Client: My target is dihydrolipoamide dehydrogenase from Flavobacteriaceae: MKKIFVLLFSTTLLFTACSDDDDFIDTDTIARTFEIDNVDFVSNDGLDARVTIPVPNTIEVFEQDVPLVYVVDPVATADTGSEVWEQLPATYFLDGGLTVQYRPTFIFDAQRGIFDIIVTLESNDFVAVPNTFTQNQIFRIVIIPSDFAAQNPNIDLSNLDQVQSALNLEF

The starting minibinder is: RRFDFDFDFRGLNLYQQYAQYNQLHEEFFREYRGDPDFAELLREFLEQLAEYFPHFSPPFREQ

Here is the predicted structure of the unmutated complex.
């Protein structure tokens, strides 16, 4: 029988019965974290590749918010056997002078309700970029207020564990 | 120093730093993409950027 319409209700789970019990508001200090996997970069014209990651509409984004974007580093993860998260931009210098960089940009347009993170994979020789950089990538996105670094001067934003720990301490 | 950054980054919040950082990368790639020394130029560019944008200049990666 048809089971597909259950997936559409995953976004309606924002409508939780528990919201009444957790009646506190901490608008600019509440972290918004989400993860997306199986991301493939397909070239537009052989120069770069671009992926658009919409912020889930369950997450409230303010106009001056900043996305922190992390990728699972395929090189470091293979070396350590554990997932290693690298903050974007992440740049790799490979044999033969090949360079690979993931670089984020974003479009936050509150009037139209558009909150997109665009990850560009750029290279000086895109055709030579190995599949380990273009296929099955995993990103984690943390959306923070623009004054987060000033409020947390001891946090290293390149360290995802530190960022997530700081956010868990803010109620 | 190889690169001259024409901006005043003092007093920028993270949003403004992020926007400026991305603009500088776009200008760099547009200028140097075909250069046979691109990798060395990019390395120098990233080393200079790290002095200005500590929150968005992650650890340097080499193979």
């Amino acid at each position: 029988m048809k089971k597909i319409f259950v997936l559409l209700f995953s976004t309606t789970l924002l409508f939780t019965a528990c919201s009444d019990d957790d009646d506190f508001i901490d608008t600019d200090t509440i972290a918004r974290t989400f993860e997306i996997d199986n991301v493939d970069f397909v070239s537009n014209d052989g120069l770069d590749a671009r992926v658009t990651i919409p912020v889930p509409n369950t997450i409230e984004v303010f106009e001056q918010d900043v996305p922190l974007v992390y990728v699972v580093d395929p090189v470091a993860t293979a070396d350590t056997g554990s997932e290693v998260w690298e903050q974007l931009p992440a740049t790799y210098f490979l044999d033969g002078g090949l360079t690979v960089q993931y670089r984020p940009t974003f479009i936050f347009d509150a009037q139209r309700g558009i909150f997109d993170i665009i990850v560009t994979l750029e290279s000086n020789d895109f055709v030579a970029v190995p599949n380990t950089f273009t296929q099955n990538q995993i990103f984690r996105i943390v959306i923070i207020p623009s004054d987060f670094a000033a409020q947390n001067p001891n946090i290293d934003l390149s360290n995802l564990d530190q960022v997530q720990s700081a956010l868990n301490l803010e109620f | 120093r190889r690169f001259d950054f024409d901006f005043d980054f003092r007093g920028l919040n993270l949003y403004q730093q992020y926007a400026q950082y991305n603009q500088l990368h776009e200008e760099f790639f547009r200028e140097y993409r075909g250069d046979p020394d691109f990798a060395e130029l990019l390395r120098e560019f990233l080393e200079q950027l790290a002095e200005y944008f500590p929150h968005f200049s992650p650890p340097f990666r080499e193979q």

How does it sit?

Consultant: It lays two helices and a tail across a largely beta-strand surface. On the first helix, Leu14 meets the target's Ser146, Ala149 and Leu157, Tyr18 covers target Val66 and Pro104, and His25 hydrogen-bonds to target Gln101. The second helix rests on the target's Phe93 and Thr99, while Arg61 in the tail forms salt bridges with target Asp73 and Glu86. All structures and binding changes here come from a model's predictions, with nothing measured.

Client: Take that design as the reference. What does E62D do?

Consultant: Glu62, in the binder's tail, only grazes target Phe93. With the swap, computed binding stays about level. Aspartate keeps the charge and the same faint contact, so shortening the side chain probably alters little. The reference stands.

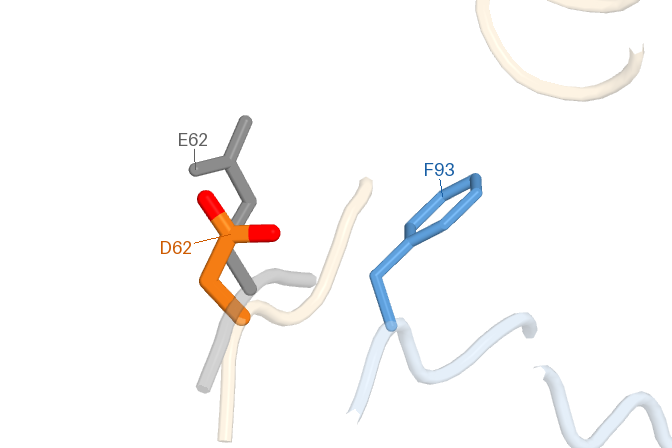
E62D beside target Phe93, with the old side chain gray, the new one orange and target residues blue. The close-ups each come from a single predicted structure, whose polar contacts are dashed; the text counts only contacts that most of the models share.

Client: And R61Y, next door?

Consultant: Arg61 pairs with the target's Asp73 and Glu86 and leans on its Tyr92. This variant ranks about the same, so Arg61 stays. Tyrosine gives up the salt bridges but hydrogen-bonds to Glu86 and still meets Tyr92, while its backbone bonds to target Thr91 and Phe93. Those gains may offset the lost charge pairing.

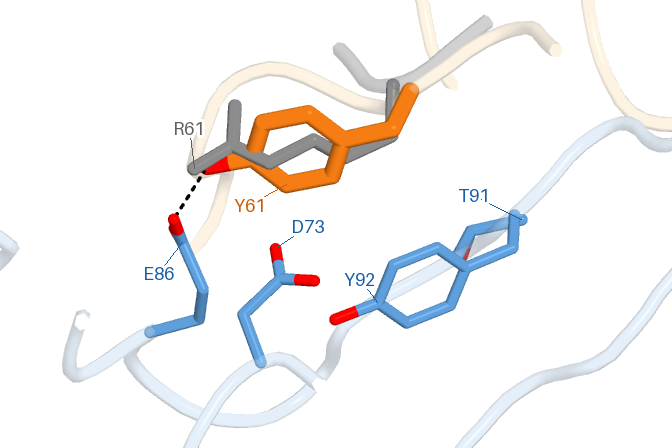
R61Y with target Asp73, Glu86, Thr91 and Tyr92.

Client: What about Y15E on the first helix?

Consultant: Tyr15 lies against the target's Gln64 and Val66. Predicted binding hardly moves, and the reference is unchanged. Glutamate merely skims those residues, along with target Glu63 and Ser146, which suggests the ring contributes little in this pose.

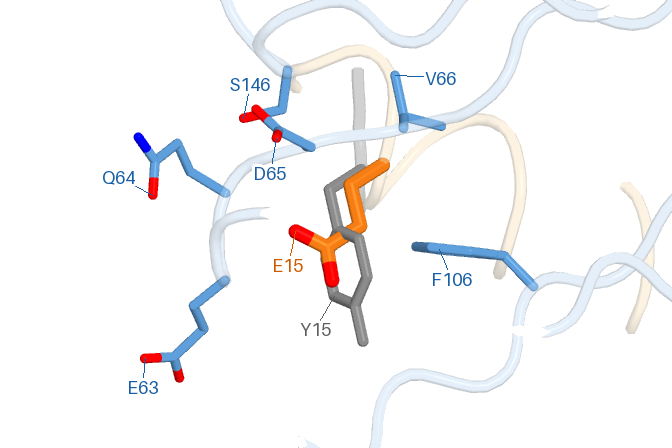
Y15E near target Glu63, Gln64, Val66 and Ser146.

Client: How does L42Y fare on the second helix?

Consultant: Leu42 sits on the target's Phe93 and Thr99. The modelled interface improves, and this variant becomes the reference. Tyrosine keeps those partners, reaches target Thr91 and hydrogen-bonds to target Gln101. A broad ring with a polar tip plausibly suits this mixed aromatic and polar surface, even though binder Asn13 and Leu14 let go of target Ser146.

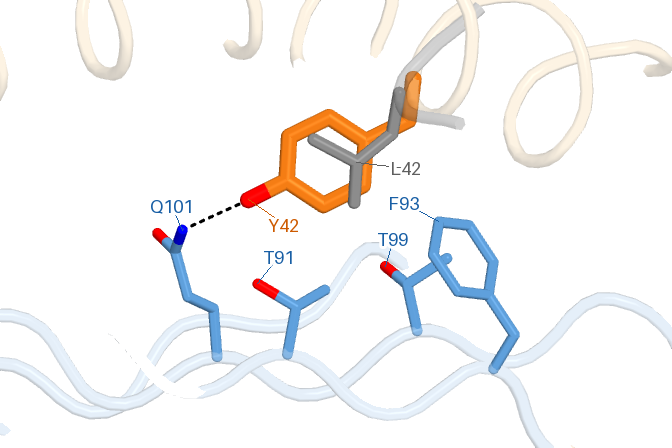
L42Y among target Thr91, Phe93, Thr99 and Gln101.

Client: With Tyr42 in place, what happens with H25V?

Consultant: His25, on the first helix, hydrogen-bonds to target Gln101 and rests against target Arg103. The ranking is essentially unchanged, so histidine stays. Valine keeps only the Arg103 contact, but the binder moves and its Leu14 regains a backbone bond to target Ser146, perhaps compensating.

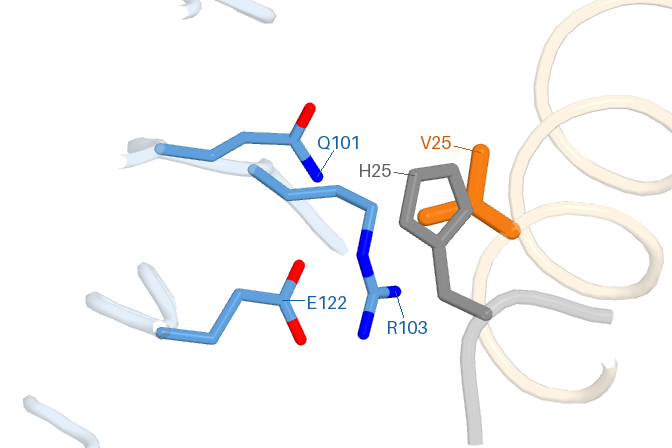
H25V with target Gln101, Arg103 and Glu122.

Client: And E62R in the tail?

Consultant: Glu62 still has just a glancing contact with target Phe93. The variant is predicted to bind more tightly, making the design with Tyr42 and Arg62 the reference. Arginine itself only brushes target Val75 and Phe93, but the binder resettles, with Leu14 bonding to target Ser146 and meeting Ala149. Replacing a negative charge with a positive one may suit this acidic target, though no salt bridge from Arg62 supports that idea.

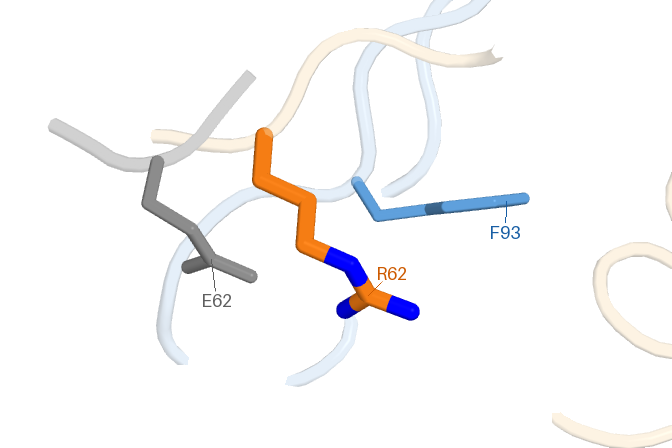
E62R beside target Phe93.

Client: What does L14V do to that reference?

Consultant: Leu14 nestles among the target's Val66, Ser146, Ala149 and Leu157, with a backbone hydrogen bond to Ser146. Computed binding goes down. The binder repositions, leaving valine against target Pro67, without the backbone bond. The shorter, branched side chain probably cannot span the patch that leucine fills.

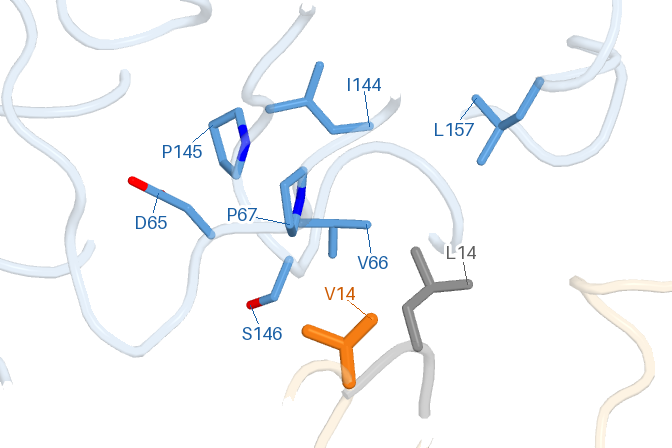
L14V near target Val66, Pro67, Ser146 and Leu157.

Client: How about Y15D?

Consultant: In the current reference, Tyr15 covers the target's Val66 and Phe106. Here the modelled interface deteriorates. Aspartate scarcely reaches either, and binder Tyr18 loses its bond to the backbone of target Pro67. A short acid is probably a poor cover for this nonpolar patch. Glutamate was tolerated, but it is longer and was tried in a different pose.

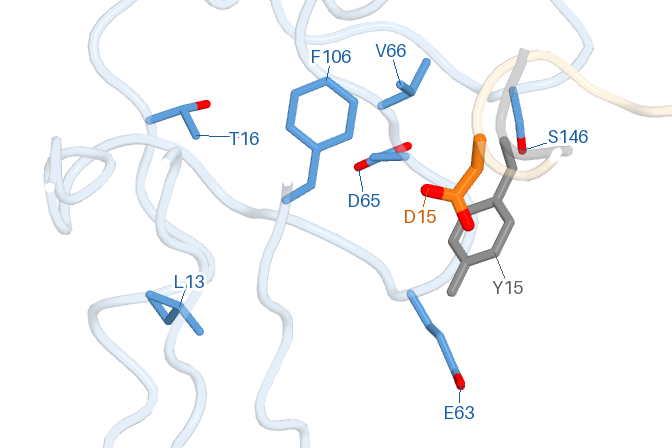
Y15D with target Glu63, Asp65, Val66 and Phe106.

Client: What comes of P59K?

Consultant: Pro59, in the tail, has no lasting contact with the target. The variant is predicted to bind more weakly. Lysine does form a salt bridge with target Glu86, but the binder shifts and its Ala39 and Tyr42 leave target Asn124 and Ser123. Proline may help by stiffening the tail, which a new charge pair would not replace.

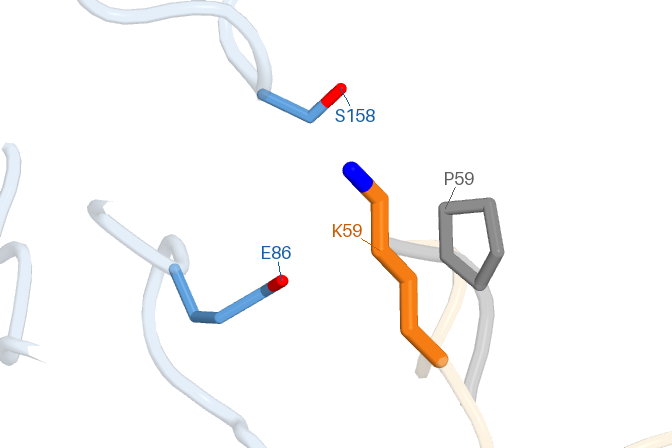
P59K with target Glu86 and Ser158.

Client: And H25Q, back on the first helix?

Consultant: His25 now hydrogen-bonds to both Gln101 and Arg103 of the target. This one ranks worse. Glutamine touches Arg103 without making either bond, and binder Leu14 loses its bond to target Ser146. Valine also lacked histidine's bonding, yet in its earlier background the Ser146 bond returned, so the cost may depend on how the whole helix settles.

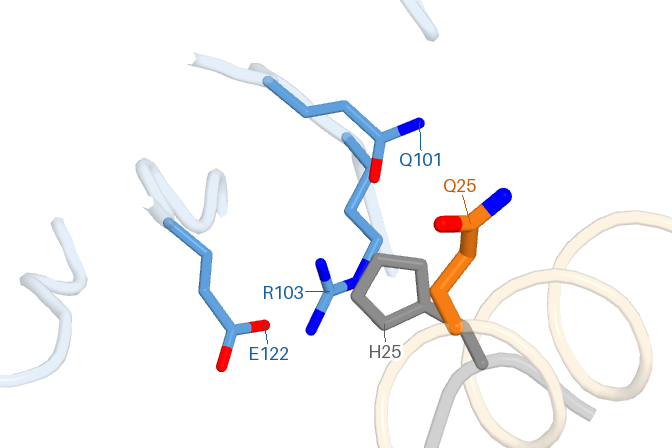
H25Q near target Gln101, Arg103 and Glu122.

Client: What about Y18K?

Consultant: Tyr18 spreads over the target's Val66, Pro67, Pro104 and Phe106 and hydrogen-bonds to the Pro67 backbone. With the swap, the binder is predicted to bind worse. In a changed pose, lysine keeps Val66 and bonds to target Gln87 and the Leu88 backbone. Those polar links apparently cannot replace a ring lying across a hydrophobic patch.

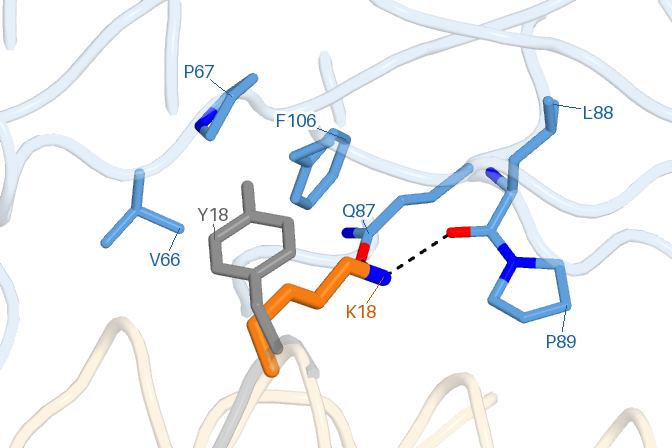
Y18K with target Val66, Pro67, Gln87, Leu88 and Phe106, the old binder laid onto the new pose.

Client: How does R61F compare?

Consultant: Arg61 has its salt bridges to target Asp73 and Glu86, its contact with Tyr92, and now a backbone bond to Phe93. Computed binding falls. The binder moves, and phenylalanine only skims target Thr91 and Phe93. Tyrosine held level in the starting design and could still bond to Glu86, so this position seems to need a polar tip.

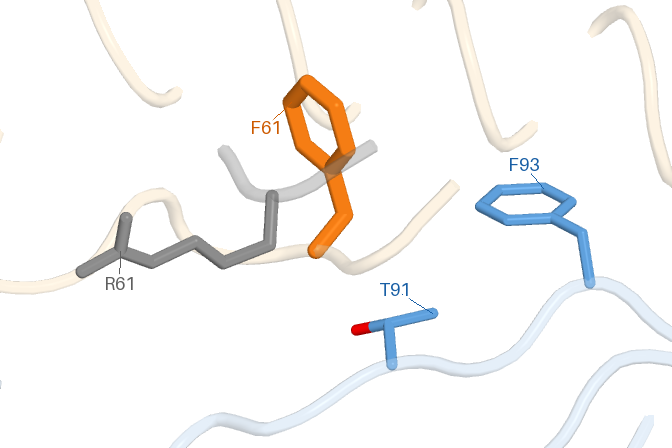
R61F by target Thr91 and Phe93, the old binder laid onto the new pose.

Client: And the larger side chain of L14F?

Consultant: It replaces the leucine seated among target Val66, Ser146, Ala149 and Leu157. The variant ranks worse than the reference. Phenylalanine ends up on target Val66, Pro67 and Phe106, and the Ser146 backbone bond disappears. Since valine is displaced too, leucine's size and shape probably matter beyond simple hydrophobicity.

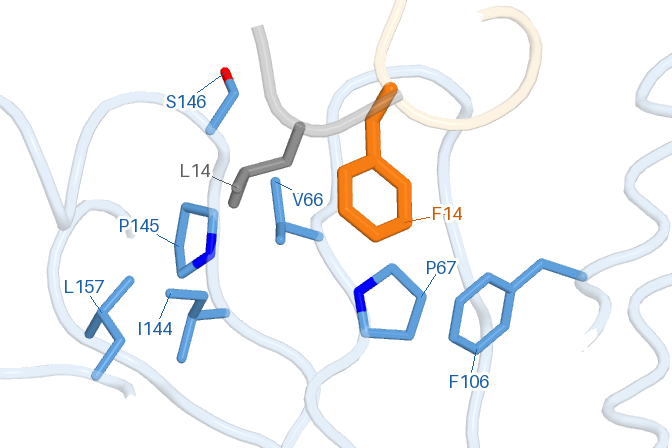
L14F among target Val66, Pro67, Phe106, Ser146 and Leu157.

Client: What does R62M do?

Consultant: Arg62 lightly touches target Val75 and Phe93. The modelled interface deteriorates with this swap. Methionine sits more fully on Phe93, but binder Leu14 comes away from target Ser146, Ala149 and Leu157. Extra local contact may be worth less than arginine's charge or the pose that accompanies it.

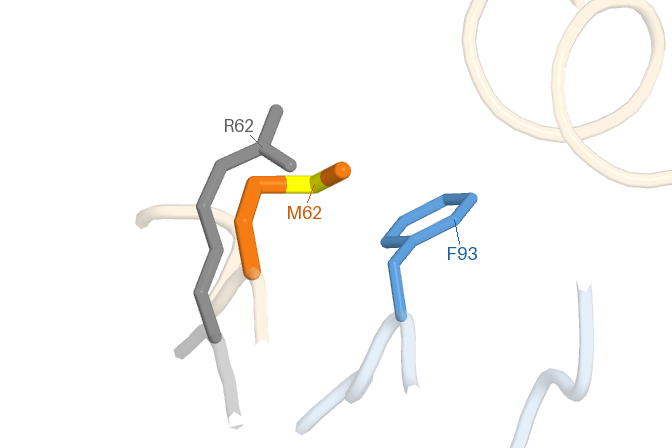
R62M beside target Phe93.

Client: What about P58F?

Consultant: Pro58, in the tail, just grazes target Glu86. Weaker binding is predicted. Phenylalanine finds target Pro89, but binder Tyr18 trades its bond with target Pro67 for bonds with Gln87 and Leu88, and Tyr42 leaves target Ser123. As with Pro59, losing proline may change the tail's shape and unseat the helices.

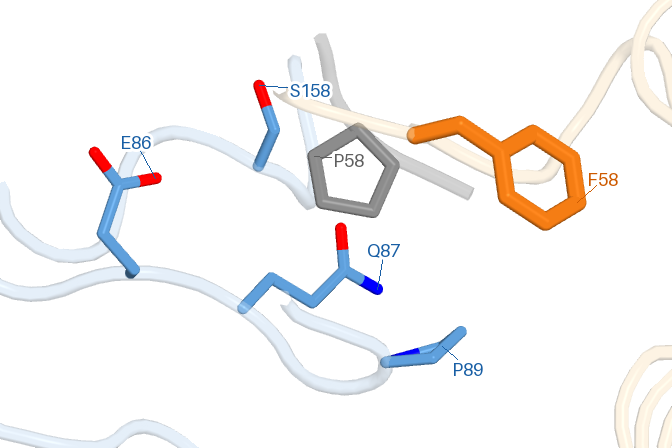
P58F with target Glu86, Gln87 and Pro89.

Client: And R62L?

Consultant: Again the swap removes an arginine that only brushes target Val75 and Phe93. Computed binding goes down. Leucine makes faint contact with Phe93, and binder Leu14 loses target Ser146 and Ala149. Arginine outranking both acidic and hydrophobic residues here fits a charge effect, though that remains an inference.

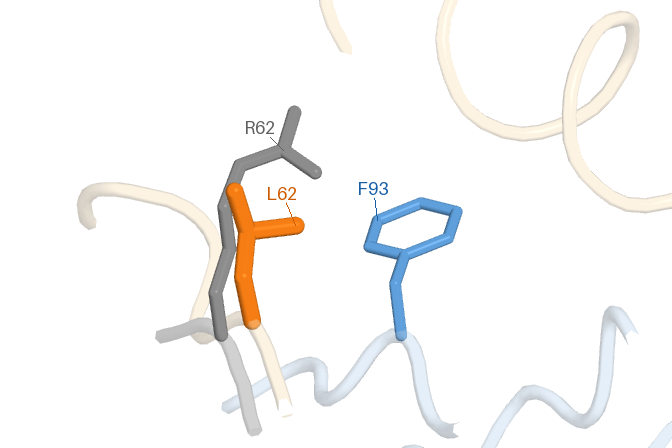
R62L beside target Phe93.

Client: How does Q23W fare?

Consultant: Gln23 is on the first helix and has no consistent target partner. The variant is predicted to bind worse. Tryptophan finds no steady partner either, yet the binder shifts and its Asn13 and Leu14 lose target Ser146. Contacts at the swapped position do not explain this.

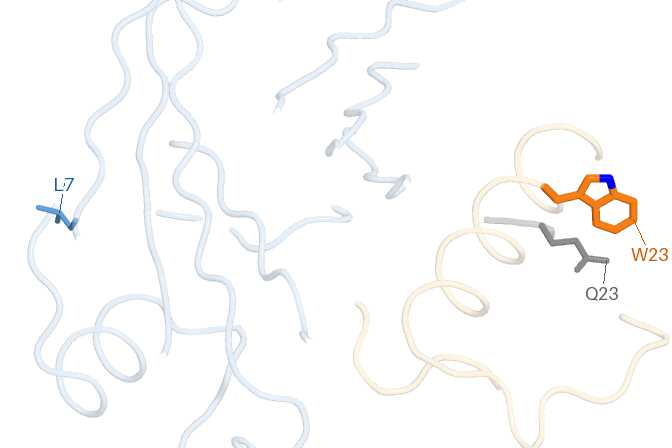
Q23W with target Leu7.

Client: Which design comes out on top?

Consultant: The reference carrying L42Y and E62R: RRFDFDFDFRGLNLYQQYAQYNQLHEEFFREYRGDPDFAELYREFLEQLAEYFPHFSPPFRRQ

It ranks far better than the start, and its predicted interface is confident. In this pose, Tyr42 lies against target Thr99 and Ser123, without its earlier bond to Gln101.

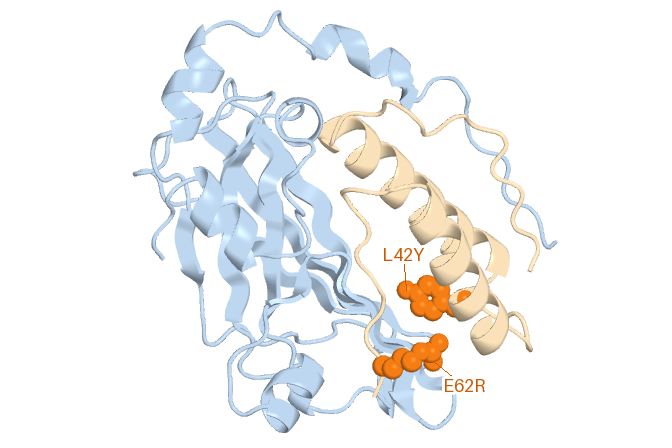
The whole final complex, with the target pale blue, the binder pale orange and side chains that differ from the start as orange spheres.

Client: So what does this target want from a binder?

Consultant: On the first helix, the predictions favor leucine at 14, seated by target Ser146, Ala149 and Leu157, and tyrosines at 15 and 18 over the target's Val66 and Phe106 patch. They also support keeping His25, which bonds to target Gln101 and Arg103. On the second helix, they prefer tyrosine to leucine at 42. In the tail, they favor prolines at 58 and 59, a side chain at 61 that can bond to target Glu86, and arginine at 62.

They argue against resizing Leu14, putting aspartate at 15 or lysine at 18, and using purely hydrophobic residues at 61 or 62. Even a swap away from the interface, or one that adds a salt bridge, can lower predicted binding, so judge each by how the whole binder sits afterward.